# Editing an antibody Fv against DnaK

The target is the molecular chaperone DnaK from Rhodobacterales, possibly a single domain of it.

Target sequence: METKFAKYKKLIELQLENLTAEDALGQNAQKIVNLDQQSIGRLSRMDALQSQAMAHAQQRRRDTQKKLLKAALERLKDKEFGYCYDCGDQIDEARLLANPIVLKCMSCLI

Starting Fv, with heavy (H:) and light (L:) chains each numbered sequentially: VH: QVQLVQSGAEVKKPGASVKVSCKASGYTFIRYKINWVRQAPGQGLEWIGWINLNKDLPKYNEKFKGRVTMTRDTSISTAYMELSRLRSDDTAVYYCATDDDTPGPRIDYWGQGTLVTVSS VL: DIQMTQSPSSLSASVGDRVTITCKASQNVYIYLAWFQQKPGKAPKALIYSADDLYSGVPSRFSGSGSGTDFTLTISSLQPEDFATYYCQQYNSTPRTFGQGTKLEIK

Backbone model:
């Protein structure tokens, strides 16, 4: 059976790999929108600009998520992972498996 | 839009107590912590503590333990900070500020500040 | 307590200059570092959270970088409204602590 350290490390690394793969797809979508902008009419240009804005917002979201996951991995190495920022209690494993970047237990959240 | 409005300036003598209020609007009050931060004249910022408004659970900077009490009244969306046994070096502007937990605990919106002057 | 040390304590610069302010933590604060701007007589205004994420409405000329113990705030092309005092603040652990501030003055 995997240790808790190995389990969480695998989870975080897989999420980072998935975000890296999504970056490549997002960059292709941004390039496609730019080409549409150069070759099409005014109304289609407005749709293309909206699609580009959405792609940039998704890139920013992914960048923030990657940063938080890298910090979680570093905390895991330092044996500081999984403790509530507000009360200091261990965060439930189910919550950490669902989202390894969480910093607060459920009782301190809602 | 998020807004924090604090009570007015206070003049106190050494040994007295002061209670500063911070009324919130524009968001769900208990969703965020309220931080209290002070700034002495010409000096930097000093964190006093926070209160988790949902749990009514304060966390104090050890420097102020025993002299500070943080409370809230959810019916009027107001947080309070009371500092007792005042000294002249407690003269400062006292700020309340929200603590937005997304994507992590951080201070973002500030009240206008409340000047507390402690003089003999 | 985690001590936060800013450099420089003050600096003079001209409109259009690129300005860099550093902040060093006495312990690892990972990415849990914020930057604030404060003008005389006003409350601080949040600029950056999580080391390099801009708050909504903050001009793109502001940027942050760093992780661990060493952090940087950069203003790429200084504007007249940017003359203020800047503070870093760690929120990794309690007590939350601020740097001593960097006063940015017009040259």
């Amino acid at each position: 059976m995997e240790t808790k350290f190995a389990k969480y490390k695998k989870l975080i690394e897989l999420q980072l790999e998935n975000l890296t793969a999504e970056d490549a797809l997002g960059q292709n979508a941004q390039k496609i929108v730019n080409l549409d902008q150069q070759s099409i009419g005014r109304l289609s240009r407005m749709d293309a600009l909206q699609s580009q804005a959405m792609a940039h917002a998704q890139q920013r979201r992914r960048d923030t998520q990657k940063k938080l996951l890298k910090a979680a991995l570093e905390r895991l190495k330092d044996k500081e992972f999984g403790y509530c920022y507000d009360c200091g209690d261990q965060i439930d494993e189910a919550r950490l498996l669902a989202n390894p970047i969480v910093l607060k237990c459920m009782s301190c959240l809602i | 839009q998020v807004q924090l409005v604090q009570s007015g300036a206070e003049v106190k003598k050494p040994g007295a107590s002061v209670k500063v209020s911070c009324k919130a609007s524009g968001y769900t009050f208990i969703r965020y912590k309220i931080n209290w931060v002070r700034q002495a004249p010409g000096q930097g910022l000093e964190w006093i503590g926070w209160i988790n408004l949902n749990k009514d659970l304060p966390k104090y900077n050890e420097k102020f333990k025993g002299r500070v009490t943080m409370t809230r009244d959810t019916s009027i969306s107001t947080a309070y900070m009371e500092l007792s046994r005042l000294r002249s070096d407690d003269t400062a502007v006292y700020y309340c500020a929200t603590d937005d937990d997304t994507p992590g605990p951080r201070i973002d919106y500030w009240g206008q500040g409340t000047l507390v002057t402690v003089s003999s | 307590d985690i001590q936060m040390t800013q450099s420089p304590s003050s600096l003079s610069a001209s409109v259009g200059d690129r300005v860099t302010i550093t902040c060093k933590a006495s312990q690892n604060v990972y990415i849990y570092l914020a930057w604030f701007q404060q003008k005389p007589g006003k409350a601080p205004k949040a600029l950056i959270y999580s080391a390099d994420d801009l708050y909504s409405g903050v001009p793109s000329r502001f940027s942050g970088s760093g992780s661990g113990t060493d952090f940087t705030l950069t203003i790429s092309s200084l504007q007249p409204e940017d003359f203020a005092t800047y503070y870093c603040q760690q929120y990794n652990s309690t007590p939350r602590t601020f740097g001593q501030g960097t006063k940015l003055e017009i040259k």

All complexes described here are computer models, and the binding outcomes are predictions drawn from them rather than measurements.

## CDR-H2 and the light-chain loops

What H:N54G+L:S50G does is reduce predicted binding. In the starting design, H:N54 rests against the target's I110, and L:S50 forms a backbone hydrogen bond with the target's K67 (target residues carry no prefix). The variant cannot be placed reliably on the target. Glycine removes a side chain and loosens the backbone, which may unsettle either loop. The starting design remains the incumbent, the best design so far.

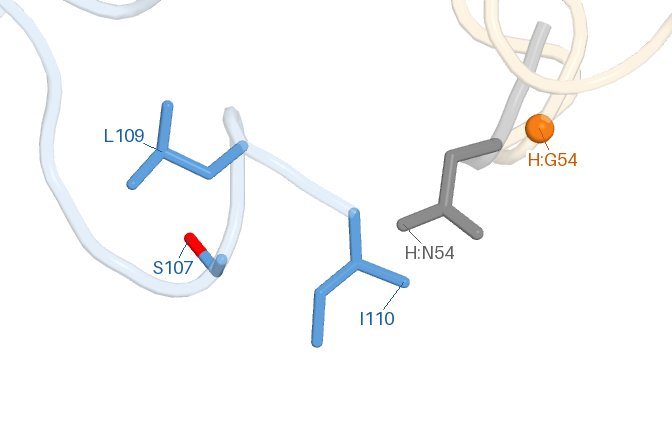
H:N54G near S107, L109 and I110, with the old side chain in gray, the new one in orange and target residues in blue. Throughout, dashed lines are the polar contacts of just the one model drawn; the description keeps to bonds found in a majority of the models.

Swapping in H:N54L+L:N28D+L:Y30L is predicted to leave the Fv a far weaker binder. In the incumbent, L:N28 hydrogen-bonds to E74, while L:Y30 lies across E74, R75 and D78 and hydrogen-bonds to D78. No dependable complex emerges. Aspartate would bring negative charge toward E74, and leucine cannot hydrogen-bond to D78, but neither effect can be separated from the change beside I110.

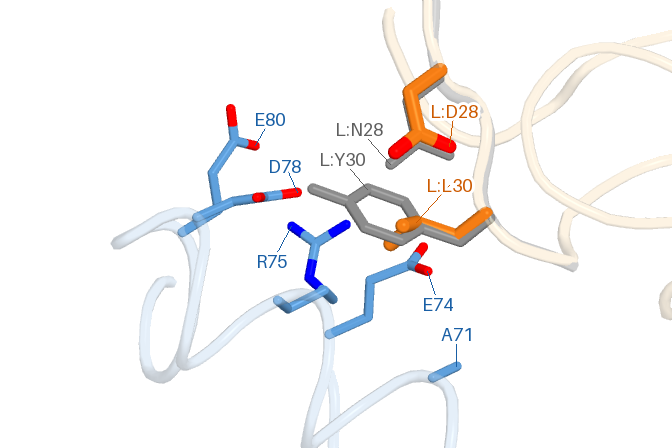
L:Y30L and L:N28D near A71, E74, R75, D78 and E80, with the variant laid onto the incumbent's pose.

With L:Y30T+L:Y49D+L:R96S, modelled binding gets much worse. Threonine is probably too short to cover the surface that L:Y30 spans, and serine is unlikely to preserve the hydrogen bond from L:R96 to Y85. The framework residue L:Y49 has no consistent target contact to lose. The variant's placement is uncertain, so the contribution of each edit is unknown.

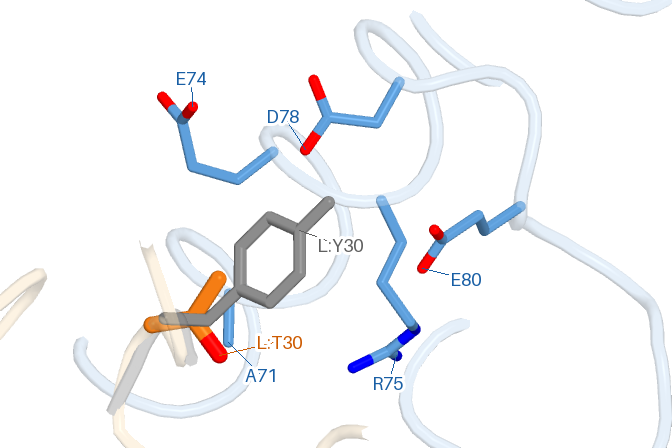
L:Y30T near A71, E74, R75, D78 and E80.

There is reason to expect that L:Y30H+L:I31M makes binding much weaker. Histidine keeps a ring but may fall short of D78, and methionine replaces the branched side chain lying against K67 with a longer, flexible one. The model finds no convincing arrangement for the pair, and the starting design stays the incumbent.

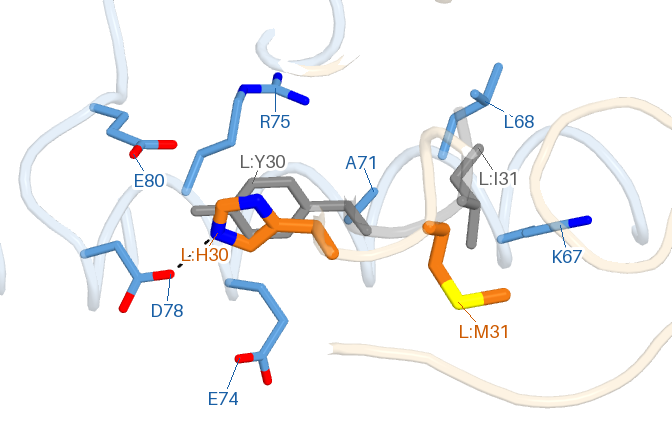
L:Y30H and L:I31M near K67, L68, A71, E74, R75, D78 and E80.

## The light chain and the target's helical face

Upon L:I31V, the complex is predicted to form more readily. Valine, one carbon smaller than isoleucine, still sits against K67. Elsewhere, L:Y32 gains packing with R75 and L:D53 with T64. Around Y85, a hydrogen bond from L:N92 appears, while the packing of H:W50 and H:P105 and the backbone hydrogen bond of L:Y91 disappear. The smaller side chain may let the light chain settle closer to the helix. This variant becomes the incumbent.

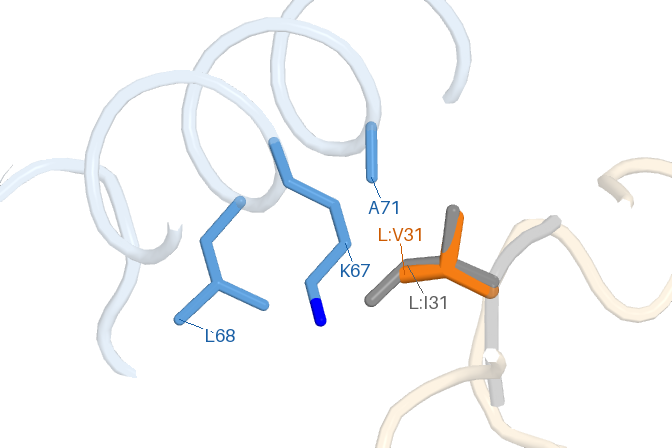
L:I31V near K67, L68 and A71.

Bearing L:D52N+L:D53P, the Fv is expected to bind far less strongly. Both aspartates form salt bridges with K67 in the incumbent, and L:D53 also hydrogen-bonds to T64. The edits remove both negative charges, and proline further constrains the CDR-L2 backbone. No reliable pose results, which is consistent with K67 needing an acidic partner.

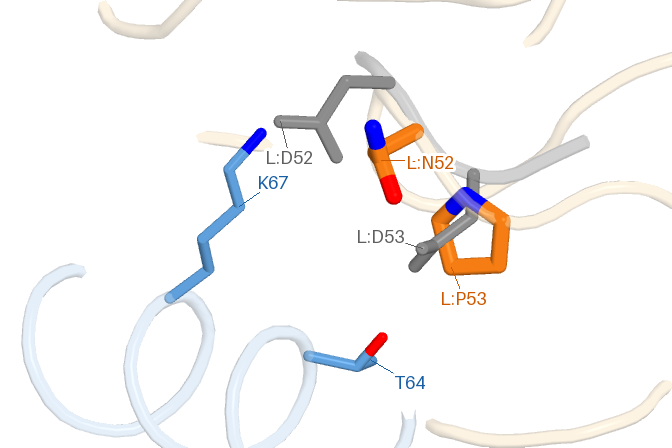
L:D52N and L:D53P near T64 and K67.

The predicted effect of L:Y30E is to reduce binding. The tyrosine's contacts with E74, R75 and D78 vanish, and the Fv adopts a different pose in which the glutamate only grazes F5. The original site is rich in carboxylates (E74, D78 and nearby E80), so charge repulsion is a plausible cause.

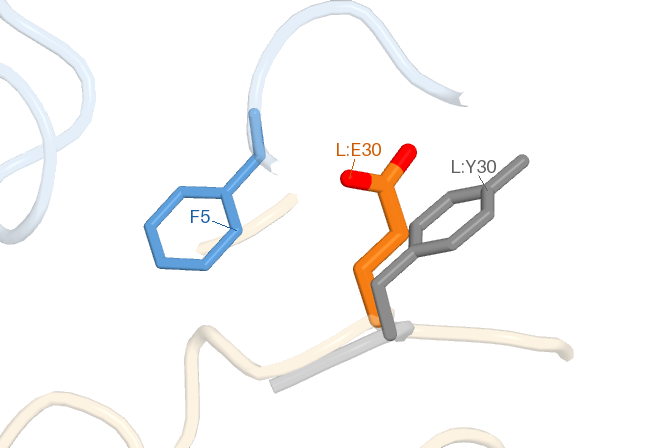
L:Y30E near F5, with the incumbent laid onto the new pose.

Introducing L:Y30Q+L:V31P should, by prediction, leave a much weaker binder. Glutamine can donate a hydrogen bond but lacks the broad ring that covers E74 and R75. Proline, replacing the valine against K67, may distort CDR-L1. Without a trustworthy model of the complex, either edit could be responsible.

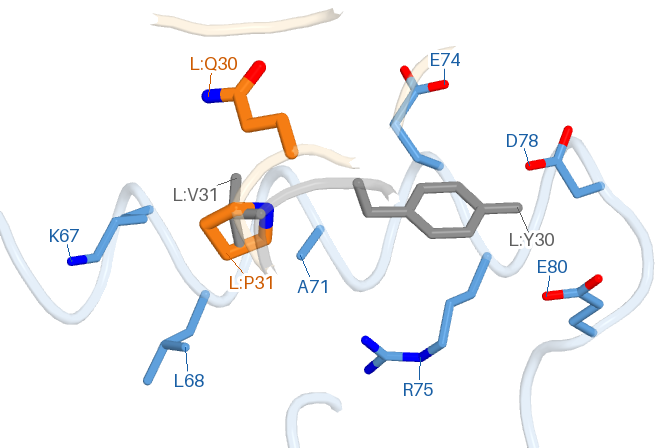
L:Y30Q and L:V31P near K67, L68, A71, E74, R75, D78 and E80.

When it comes to H:Y32L+L:V31R, predicted binding gets far worse. H:Y32 only brushes I110 in the incumbent, whereas L:V31 lies directly against K67. Arginine there would put a long, positive side chain beside a lysine, and leucine might disturb the shape of CDR-H1. Both explanations are tentative because the variant takes up no well-defined position.

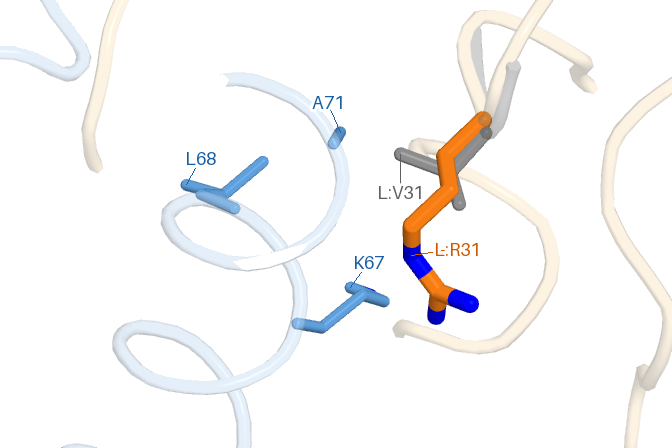
L:V31R near K67, L68 and A71, with the variant laid onto the incumbent's pose.

The models give reason to expect that H:R31S+L:Y30R makes binding stronger. H:R31 makes only glancing contact with I110, and the serine makes no consistent contact. L:R30 keeps the tyrosine's packing with E74 and R75, adds A71, and replaces the hydrogen bond to D78 with salt bridges to D78 and E80. H:W50 and L:Y91 recover their contacts with Y85, and L:Y32 reaches A71. In exchange, L:N92 loses its bond to Y85, and L:D52 and L:D53 lose packing with K67 and T64, respectively.

A long, positive side chain suits this acidic patch and fits the opposite result with glutamate, although neither edit is tested alone. Both are carried forward in the new incumbent.

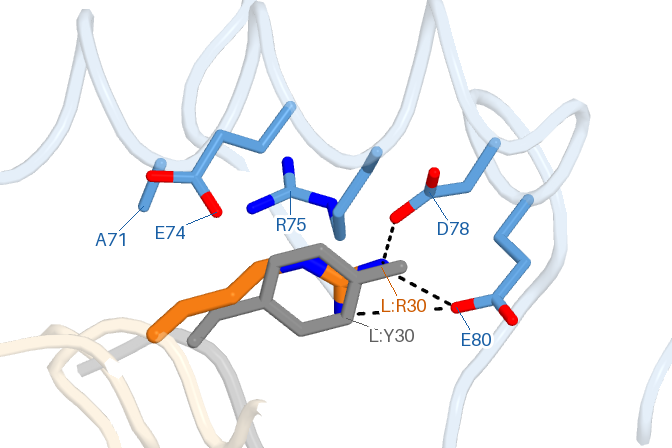
L:Y30R near A71, E74, R75, D78 and E80.

## The heavy-chain loops and the surroundings of K67

Upon H:K33L, the modelled complex forms less readily. The lysine forms a salt bridge with D86, though it also sits near the like charge of K104. Leucine still touches D86 but offers no polar partner to its carboxylate, which apparently costs more than relieving the repulsion gains. The L:R96 hydrogen bond to Y85 and the L:R30 contact with A71 are also lost.

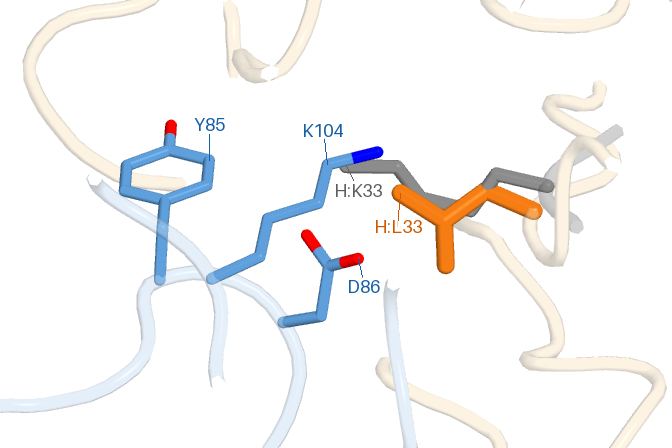
H:K33L near Y85, D86 and K104.

Carrying H:Y32F+L:D53H+L:R96I, the Fv is predicted to bind far less strongly. H:Y32 lies against L109 and I110 in the current incumbent, and phenylalanine retains its ring. The other edits are less conservative: histidine removes the charge that pairs L:D53 with K67, and isoleucine cannot replace the L:R96 hydrogen bond to Y85. These polar losses are likely contributors, but the pose is too uncertain to confirm them.

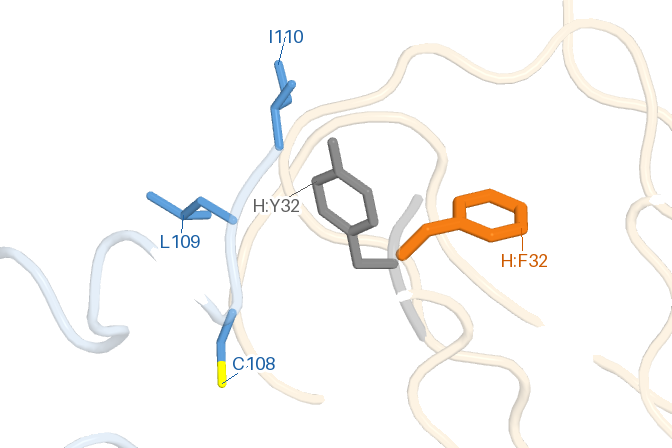
H:Y32F near C108, L109 and I110, with the variant laid onto the incumbent's pose.

What L:V31M does is sharply reduce computed binding. Methionine keeps the valine's contact with K67 and extends to A71, but the Fv shifts on the target. The added contact probably reflects crowding, with the longer side chain pushing the light chain out of position.

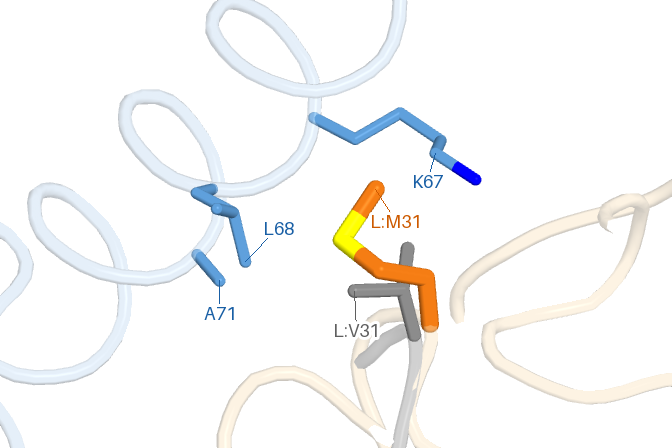
L:V31M near K67, L68 and A71.

Swapping in L:V31I, which restores the starting residue, leaves a weaker predicted binder. Isoleucine touches both K67 and A71, while L:R30 loses its own contact with A71. Valine, isoleucine and methionine thus rank in that order, suggesting that the space beside the helix is tight. The incumbent keeps L:V31.

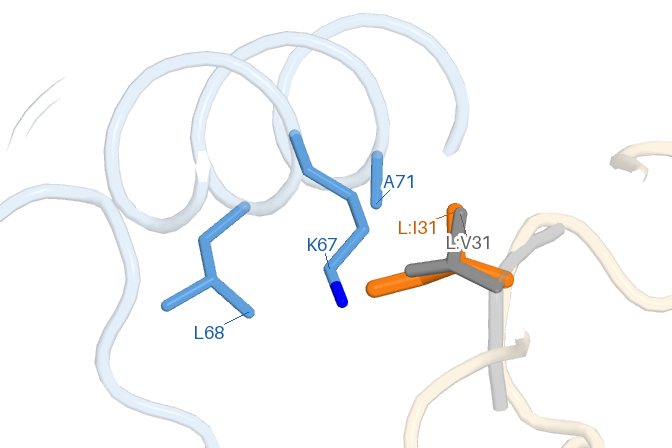
L:V31I near K67, L68 and A71.

With H:Y32S+H:L57S+L:D52L, expected binding gets much worse. The serines remove the bulk that H:Y32 sets against L109 and I110 and that H:L57 sets against C87. Leucine cannot maintain the L:D52 salt bridge with K67. The variant has no credible pose, and the loss cannot be assigned to any one site.

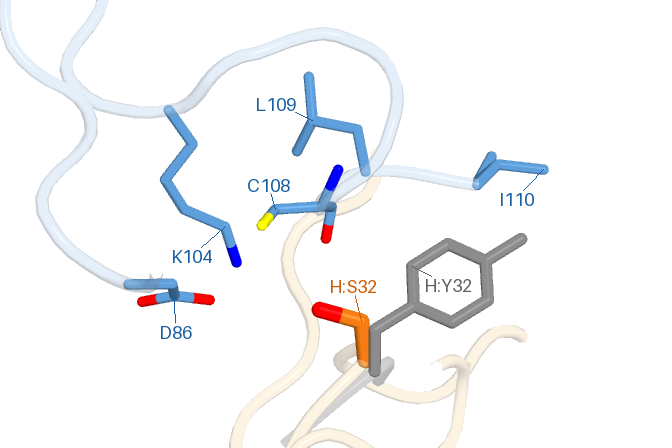
H:Y32S near D86, K104, C108, L109 and I110, with the variant laid onto the incumbent's pose.

There is reason to expect that H:K33N+H:T102P+H:P103I makes binding stronger. H:N33 trades the salt bridge with D86 for a hydrogen bond and no longer places a positive charge near K104. Unlike leucine, it still gives D86 a polar partner. In CDR-H3, H:T102 has no consistent contact, whereas H:P102 nestles against Y85, L103 and K104. H:I103 keeps the former proline's contacts with L68, I101 and L103 and adds V102, and H:D101 gains packing with L109.

Fuller coverage of this largely hydrophobic surface plausibly helps, though the edits are tested only together. All three enter the incumbent.

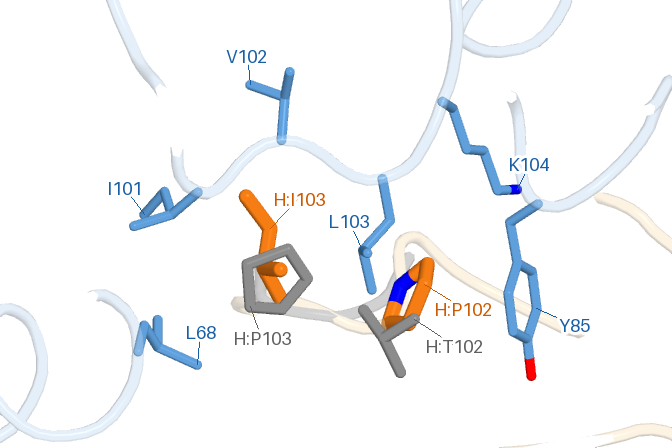
H:T102P and H:P103I near L68, Y85, I101, V102, L103 and K104.

## The interface as a whole

The best design overall carries H:R31S+H:K33N+H:T102P+H:P103I+L:Y30R+L:I31V. It is predicted to bind far better than the starting design, and its interface is modelled with confidence.

Final sequence: VH: QVQLVQSGAEVKKPGASVKVSCKASGYTFISYNINWVRQAPGQGLEWIGWINLNKDLPKYNEKFKGRVTMTRDTSISTAYMELSRLRSDDTAVYYCATDDDPIGPRIDYWGQGTLVTVSS VL: DIQMTQSPSSLSASVGDRVTITCKASQNVRVYLAWFQQKPGKAPKALIYSADDLYSGVPSRFSGSGSGTDFTLTISSLQPEDFATYYCQQYNSTPRTFGQGTKLEIK

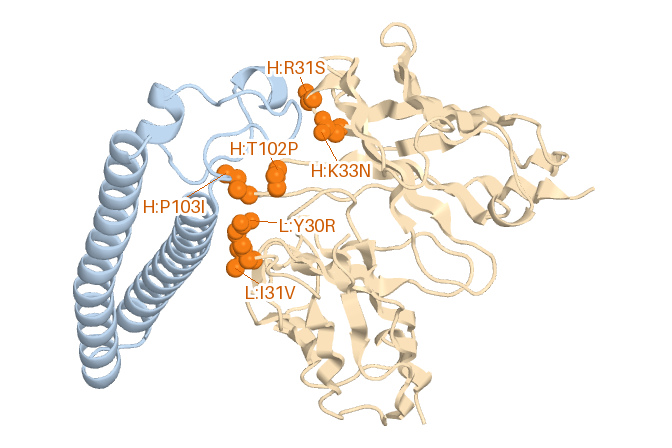
The whole final complex, with the target in pale blue, the binder in pale orange and side chains that differ from the start as orange spheres.

Along the target's helical face, the predictions favor matched charges and a close fit. The best design has a long, positive side chain at L:30 for D78 and E80, a small, branched valine at L:31 against K67, and aspartates at L:52 and L:53 that pair with that lysine.

On the target's loops, the predictions favor a hydrogen-bond donor at H:33 for D86, supported by H:N52, and nonpolar residues at H:102 and H:103 over L68, Y85 and I101 to K104. Y85 also retains aromatic packing from H:W50 and hydrogen bonds from L:Y91 and L:R96, while H:N54, H:K55 and H:L57 cover S107, C108, I110 and C87. These supporting positions are not tested individually.

The clearest things to avoid, according to the single edits, are negative charge at L:30, a side chain larger than valine at L:31, and a purely hydrophobic residue at H:33. Removing the CDR-L2 aspartates or L:R96 also accompanies large predicted losses, though only in combination with other edits.